# Design review: an antibody Fv against an S4 domain protein

The target is an RNA-binding S4 domain-containing protein from the FCB group of bacteria.

Target sequence: MRIDLFLKVSGLLKTRSIASRAIGSGAVKLNGVRAKASASVEAGSVIELVIPDGTELTLKVLVVPENTNVSRKDRKSLYSVLSREE

Starting Fv: VH: QVQLVQSGSELKKPGASVRISCKASGYSSFPYGMNWVRQAPGQGLEWMGWINTDTGKPTYAQAFTGRFVFSLDTSVNTAYLQINSLEAGDTAVYYCARTPLDYAPTFNYWGQGTLVTVSS VL: QSALTQPPSASGSPGQSVTISCTGTSSDGLGLRYVSWYQQHPGSAPKLIIYEDDDRRSGVPDRFSGSKSGNTASLTVSGLQAEDEADYYCSSEISEDTGVFGGGTKLTVL

Here is the predicted structure of the unmutated complex.
Amino acid sequence: MRIDLFLKVSGLLKTRSIASRAIGSGAVKLNGVRAKASASVEAGSVIELVIPDGTELTLKVLVVPENTNVSRKDRKSLYSVLSREE
Amino acid sequence: QVQLVQSGSELKKPGASVRISCKASGYSSFPYGMNWVRQAPGQGLEWMGWINTDTGKPTYAQAFTGRFVFSLDTSVNTAYLQINSLEAGDTAVYYCARTPLDYAPTFNYWGQGTLVTVSS
Amino acid sequence: QSALTQPPSASGSPGQSVTISCTGTSSDGLGLRYVSWYQQHPGSAPKLIIYEDDDRRSGVPDRFSGSKSGNTASLTVSGLQAEDEADYYCSSEISEDTGVFGGGTKLTVL
């Protein structure tokens, strides 16, 4: 799954458009390196991002869903938060 | 925790220059935008523009393309606003405010403001 | 000279709800984008309360809510308290490299 779609589907960012802009501006790292627009995520990937309120997150991908229909309950099961800096 | 600390108030005469500093403290792993916002006495907030802390590239709002200069000293995590050829109409509080680079106008952290008074 | 229009004032009694509007005059016809709201008490810097139209910043009470429909964003303050008396500003993106503030709304608690 592309990283921009994963960020949207997991509820970490509100829209795919916001996720794509975040990647393009360097606000997203994948496995310690600035993410590329074409990057894909897999279980075990480490994502670092900043959300609009200024909070910086480091998370580990646990599950990559096969489709975009992820319930609100299941969104937080897709990743674990490794650190949060507010 | 991110904190933005600005330099103290300034009293200036017309035609002089002033430089306001905004020092960022706290940890950040990501580039951000440092914005400048003007508020004249009893008036609303007016966005002046921003500087990209990664590239050093300033962007000015149309009304602020001239006497206003944004700059950075990354060695001390400090942004500067210089106002040249001060006019009485420049009397205002000047805020620095931080945005993520990827998010339009989400001013998530603000400095305390710097009052500049221009009088003869 | 703001492209965002807010009423200059609003008022309500303690415990009531007040809604502050923010209307865009977008030249691109796409409506408002990425609306955020700021609260400013007298003598203090503004602080972010709502971002991305309807998300509350951490520590902001849930009696503050944001919404957006087309060219109009709204901030609703329910269960109005004396400390909510402040100036409120909306902000939205005009272009990808620029932001703008509304003219501000003075909220008075009666």
């Amino acid at each position: 799954m592309r990283i921009d779609l994963f960020l949207k589907v997991s509820g970490l960012l509100k829209t795919r458009s916001i996720a794509s802009r975040a990647i393009g501006s360097g606000a997203v790292k994948l496995n310690g390196v600035r993410a590329k627009a074409s990057a894909s995520v897999e279980a075990g990937s480490v994502i670092e991002l900043v959300i609009p309120d200024g909070t910086e997150l480091t998370l580990k991908v646990l599950v990559v869903p096969e489709n975009t229909n992820v319930s609100r309950k299941d969104r937080k099961s897709l990743y674990s938060v490794l650190s949060r800096e507010e | 925790q991110v904190q933005l600390v600005q330099s103290g108030s300034e009293l200036k005469k017309p035609g002089a220059s002033v430089r306001i500093s905004c020092k960022a403290s706290g940890y950040s792993s990501f580039p951000y935008g440092m914005n400048w916002v003007r508020q004249a006495p009893g008036q609303g907030l007016e966005w002046m523009g921003w500087i990209n802390t990664d590239t050093g590239k300033p962007t000015y709002a149309q009304a602020f393309t001239g006497r206003f200069v944004f700059s950075l000293d990354t060695s001390v995590n400090t942004a500067y606003l210089q106002i040249n050829s001060l006019e009485a109409g420049d009397t205002a509080v000047y805020y620095c405010a931080r945005t993520p680079l990827d998010y339009a106008p989400t001013f998530n952290y603000w400095g305390q403001g710097t009052l500049v008074t221009v009088s003869s | 000279q703001s492209a965002l229009t807010q009423p200059p004032s609003a008022s309500g009694s303690p415990g009531q709800s007040v809604t502050i509007s923010c209307t865009g005059t977008s030249s691109d016809g796409l409506g408002l984008r990425y609306v955020s709201w700021y609260q400013q008490h007298p003598g203090s810097a503004p602080k972010l309360i709502i971002y991305e139209d309807d998300d509350r910043r951490s520590g902001v009470p849930d009696r503050f809510s944001g919404s957006k429909s087309g060219n109009t964003a709204s901030l609703t303050v329910s269960g109005l308290q004396a400390e909510d008396e402040a100036d409120y500003y909306c902000s939205s993106e005009i272009s990808e490299d620029t932001g703008v503030f509304g003219g501000g709304t003075k909220l008075t608690v009666l």

All structures and binding changes here are computed predictions, not experimental observations. Numbering runs sequentially along each chain, and binder residues are marked heavy or light.

In the starting design, heavy F30 lies across the target's strands at K29, E48, L49, V50 and E56, with heavy S28 and S29 hydrogen bonding alongside. CDR-H3 spans the target's helix at I18, R21 and S25 and its loop at P52 and D53, where light Y51 also rests. Light D54 and D55 form salt bridges with target K14, and light E93 forms one with target R21.

## CDR-H3 and the neighbouring light chain

The predicted effect of heavy R98→N / light E52→G is reduced engagement relative to the starting design, which remains the reference, meaning the best design so far. In the reference, heavy R98 has no stable target contact, while light E52 sits against target K14 and P52. The variant cannot be placed reliably, so lost packing or altered loop support are only possible explanations.

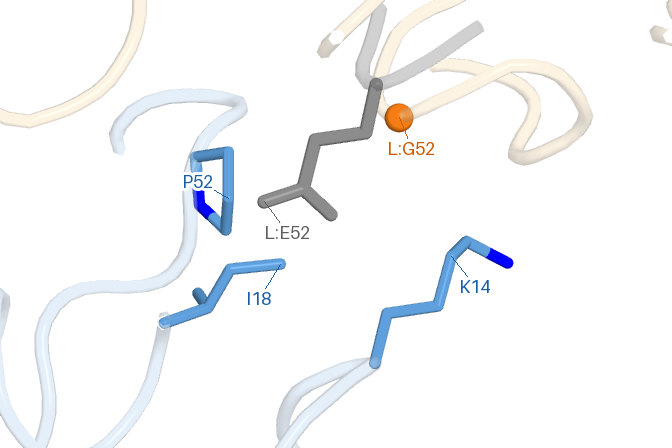
Light E52→G near target K14, I18 and P52, with the old side chain gray, the new residue orange and the target's residues blue. In every panel, a dashed line is a polar contact in that particular model; a bond that most other predictions lack is treated as absent in the text.

Heavy P105→F / light Y34→R improves predicted affinity, and both changes enter the reference. Neither residue at heavy 105 touches the target consistently. Light R34 still meets target I18, but trades the tyrosine's hydrogen bond to target R21 for a close approach of two positive charges. That would normally be unfavorable, so the contacts do not explain the gain.

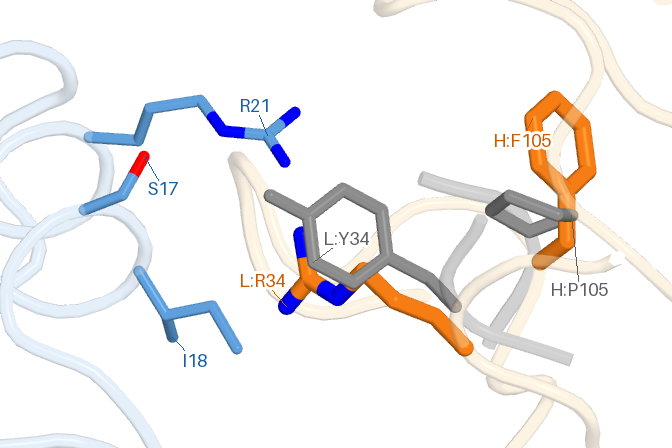
Light Y34→R / heavy P105→F with target S17, I18 and R21.

Heavy Y103→R / light D55→G is expected to make the binder far less potent than the reference. Heavy R103 keeps the hydrogen bond to the target's V50 backbone and the contact with P52, but gives up the ring's packing on L13, I18 and I51. Light G55 cannot form the salt bridge to target K14. Either loss could contribute.

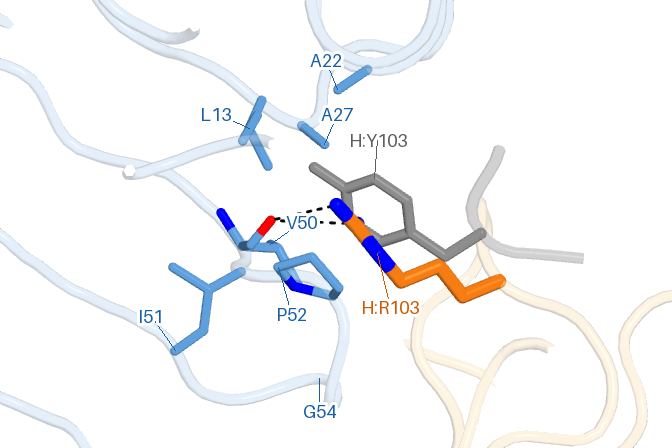
Heavy Y103→R among target L13, V50, I51 and P52.

With heavy S28→N / heavy L101→I, the modelled grip stays about the same, and the reference stands. Heavy N28 only grazes target E56, where serine made a hydrogen bond. Heavy I101 keeps leucine's contact with target S25 and adds A27, while heavy Y103 loses its hold on target V50 through P52. Gains and losses may cancel.

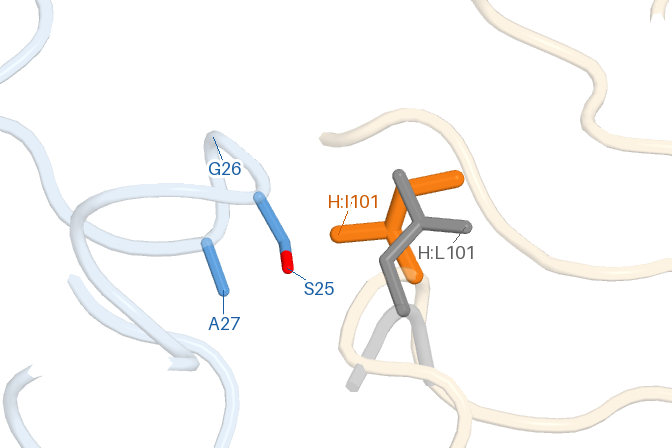
Heavy L101→I beside target S25, G26 and A27.

## Around target P52 and R21

Light Y51→T / light D55→Y reduces computed engagement relative to the reference. The smaller light T51 still touches target P52 and D53, and light Y55 joins it there, abandoning the aspartate's salt bridge to target K14. Added packing on this loop may be a poor exchange for the charge pair and the original ring.

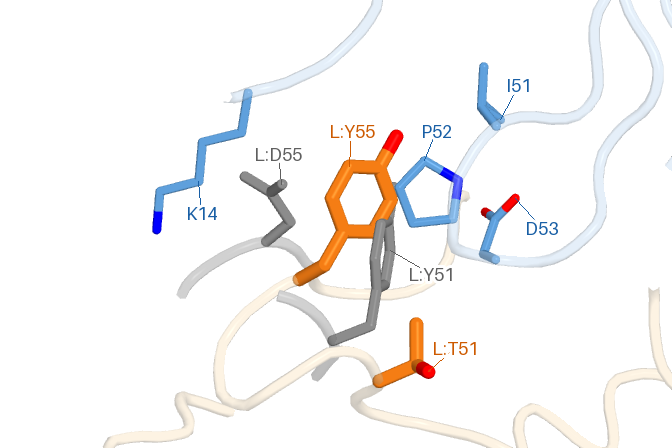
Light Y51→T / light D55→Y with target K14, P52 and D53.

Heavy Y103→L / light E93→K greatly weakens predicted affinity. Leucine maintains none of the tyrosine's target contacts, and lysine turns a salt bridge with target R21 into a meeting of like charges. Lost packing and repulsion are both plausible causes, and this variant cannot separate them.

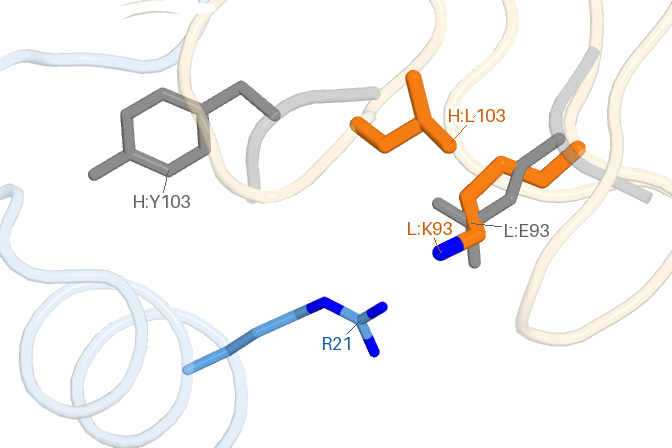
Heavy Y103→L / light E93→K near target R21, with the old binder laid onto the new pose.

Heavy D54→H / heavy D102→V / heavy Y109→N / light E52→Y is predicted to render the binder much less potent. Heavy H54 loses a marginal contact with target S25 and R34, and heavy N109 no longer reaches target G54. Heavy V102 stays on target R21 and A22 and adds S25. Light Y52 shifts from target K14 and P52 to I18. Removing an acid beside that lysine may hurt, though no single change can be blamed.

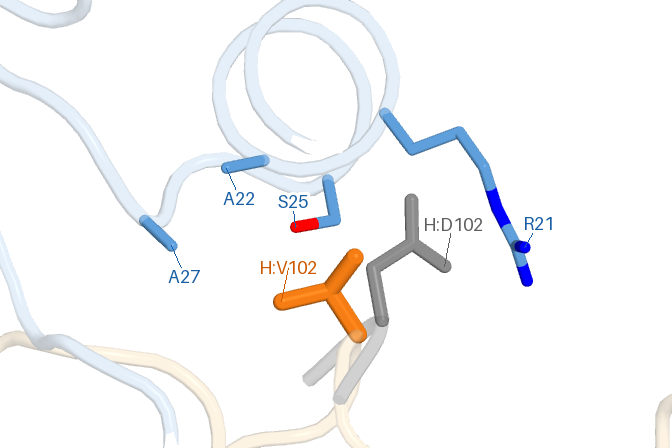
Heavy D102→V with target R21, A22, S25 and A27.

## The target's strands and adjoining loop

Under heavy S29→Y / heavy F30→L / light R34→I / light E93→K, the modelled grip loosens sharply. Heavy Y29 merely brushes the strands where serine hydrogen bonded to target K29 and E56. Heavy L30 covers less than the flat phenyl ring, losing target A27 and V28. Light I34 retains target I18, but light K93 loses the salt bridge to target R21. The cost may be spread over both chains.

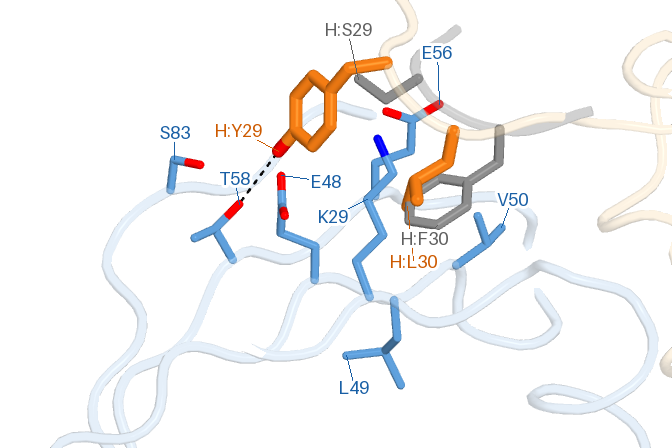
Heavy F30→L / heavy S29→Y with target K29, E48, V50 and E56.

The computed effect of light Y51→E / light E52→M is greatly reduced engagement. In the reference, both positions touch target P52, with light Y51 also on target D53 and light E52 on target K14. No dependable pose emerges for the variant. One inference is that it puts an acid beside an aspartate while taking one away from a lysine.

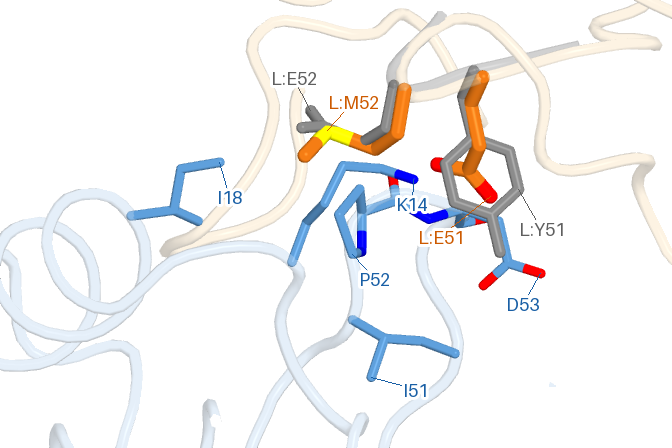
Light Y51→E / light E52→M laid onto the earlier pose, near target K14, P52 and D53.

## The heavy-chain loops

Heavy M34→F / heavy D102→G / heavy Y103→S / heavy A104→P improves predicted affinity, and this variant becomes the reference. Heavy G102 exchanges packing on target R21 and A22 for a backbone hydrogen bond to S25. Heavy S103 keeps only target P52 from the tyrosine's contacts, while heavy P104 rests on target R21, where alanine made no lasting contact. Heavy position 34 stays off the target.

Elsewhere, heavy D54 gains a salt bridge to target R34, and light E96 a backbone hydrogen bond to target R21. Glycine permits unusual backbone angles and proline restricts them, so together they may reshape CDR-H3 to suit the helix. In this setting, the large ring at heavy 103 appears dispensable.

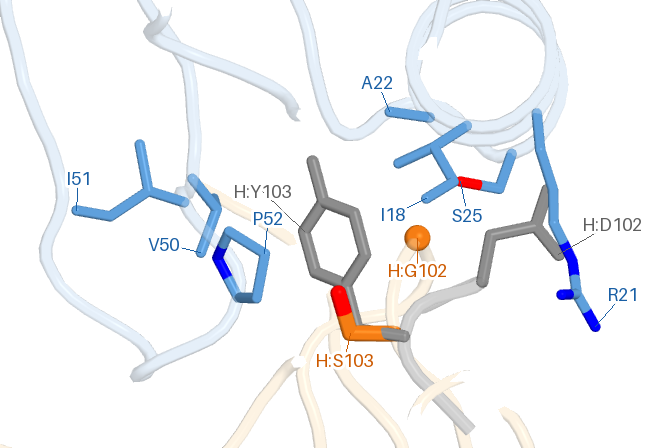
Heavy Y103→S / heavy D102→G with target I18, R21, S25 and P52.

Heavy S28→V / heavy F30→T / heavy N108→D / light D54→N is expected to leave the binder far less potent than the new reference. The original residues supply, respectively, a hydrogen bond to target E56, broad strand packing, a hydrogen bond to the target's D53 backbone and a salt bridge to target K14. All could suffer, but the variant's placement is too uncertain to tell.

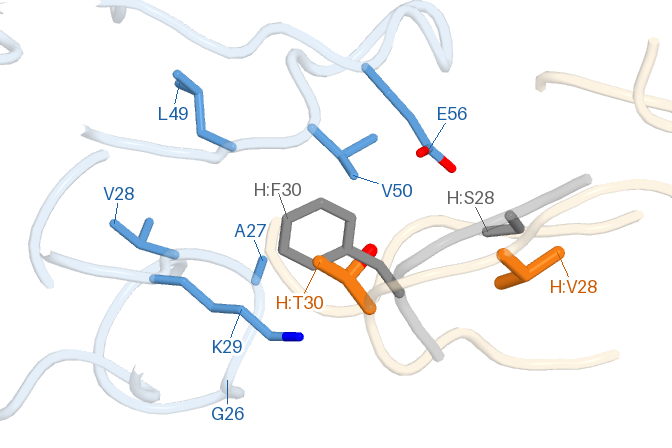
Heavy F30→T / heavy S28→V with target A27, K29, V50 and E56.

Heavy F30→D / heavy G102→R / heavy P104→A / light E96→D loosens the predicted grip severely. A small charged group replaces the ring on the strands, and the other changes alter residues that meet target S25 and R21. Burying aspartate is generally costly, although without a trustworthy pose that explanation is tentative.

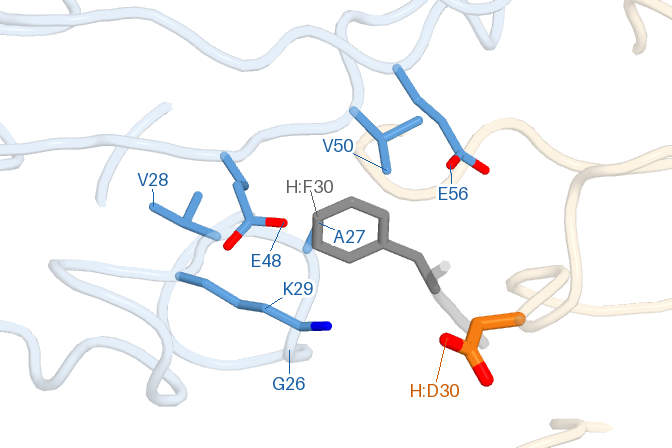
Heavy F30→D laid onto the earlier pose, with target V28, K29, E48, V50 and E56.

## The light chain at target K14, I18 and R21

For light R34→Y / light E96→D, computed engagement falls below the reference. The restored tyrosine keeps target I18 and hydrogen bonds to target T15. Light D96 retains the backbone hydrogen bond to target R21 and adds a salt bridge. These local gains do not explain the decline, which may instead reflect lost contacts between heavy S29 and target E56 and between heavy F30 and target V28.

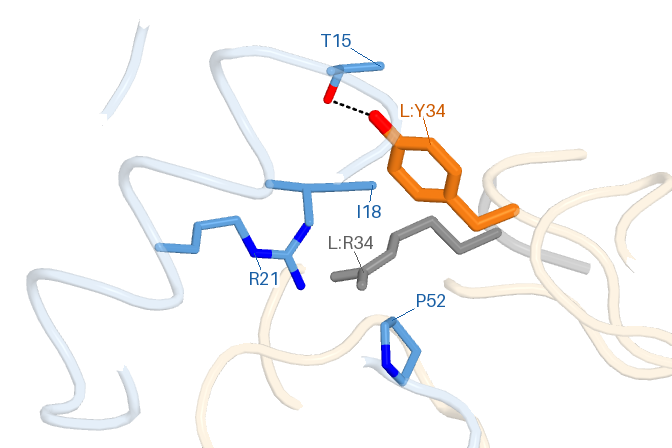
Light R34→Y with target T15, I18, R21 and P52.

Light D55→S / light E96→D weakens predicted affinity. Serine scarcely reaches target K14, so that salt bridge disappears, while light D96 swaps a backbone hydrogen bond to target R21 for a salt bridge. The new charge pair apparently does not make up for what is lost.

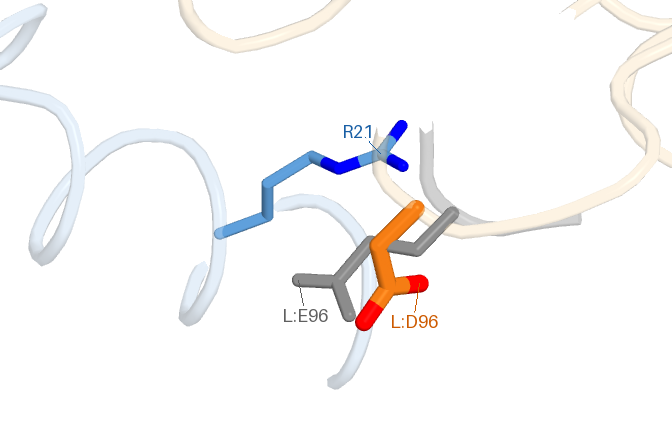
Light E96→D beside target R21.

## CDR-H1 and the light framework

Heavy F30→V / light Y51→R is predicted to make the binder far less potent, leaving the reference unchanged. It removes one ring from the target's strands and another from target P52 and D53. The variant has no reliable modelled placement, but short valine and charged arginine are plausibly poor substitutes for those flat surfaces.

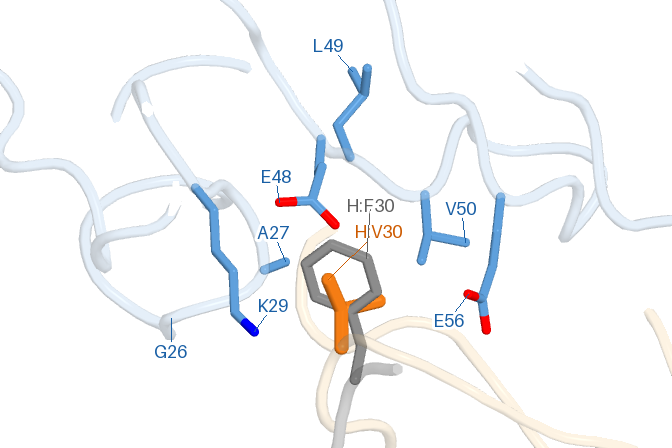
Heavy F30→V with target K29, E48, L49, V50 and E56.

## The whole interface

The best design carries heavy M34→F / heavy D102→G / heavy Y103→S / heavy A104→P / heavy P105→F / light Y34→R. Its predicted binding is far better than the starting design's, with moderate confidence in the interface.

Final Fv: VH: QVQLVQSGSELKKPGASVRISCKASGYSSFPYGFNWVRQAPGQGLEWMGWINTDTGKPTYAQAFTGRFVFSLDTSVNTAYLQINSLEAGDTAVYYCARTPLGSPFTFNYWGQGTLVTVSS VL: QSALTQPPSASGSPGQSVTISCTGTSSDGLGLRRVSWYQQHPGSAPKLIIYEDDDRRSGVPDRFSGSKSGNTASLTVSGLQAEDEADYYCSSEISEDTGVFGGGTKLTVL

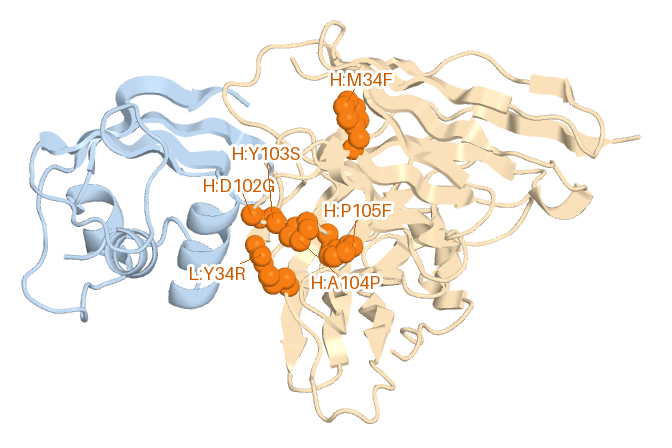
The final complex, with the target pale blue, the binder pale orange and side chains that differ from the start as orange spheres.

Every variant combines changes, so preferences at single positions are inferred. The predictions favor aromatic rings at heavy F30, on the target's strands, and light Y51, on target P52 and D53, supported by hydrogen bonds from small polar residues at heavy S29 and N108. Along the target's helix, they favor a compact glycine, serine and proline run at heavy 102 to 104. Heavy F105 and light R34 are favored as a pair, for unclear reasons.

The predictions also favor acids facing the target's basic residues: light E52, D54 and D55 around target K14, and light E93 at target R21. They argue against shrinking or charging the rings at heavy 30 and light 51, stripping the acids around target K14, or placing lysine at light 93.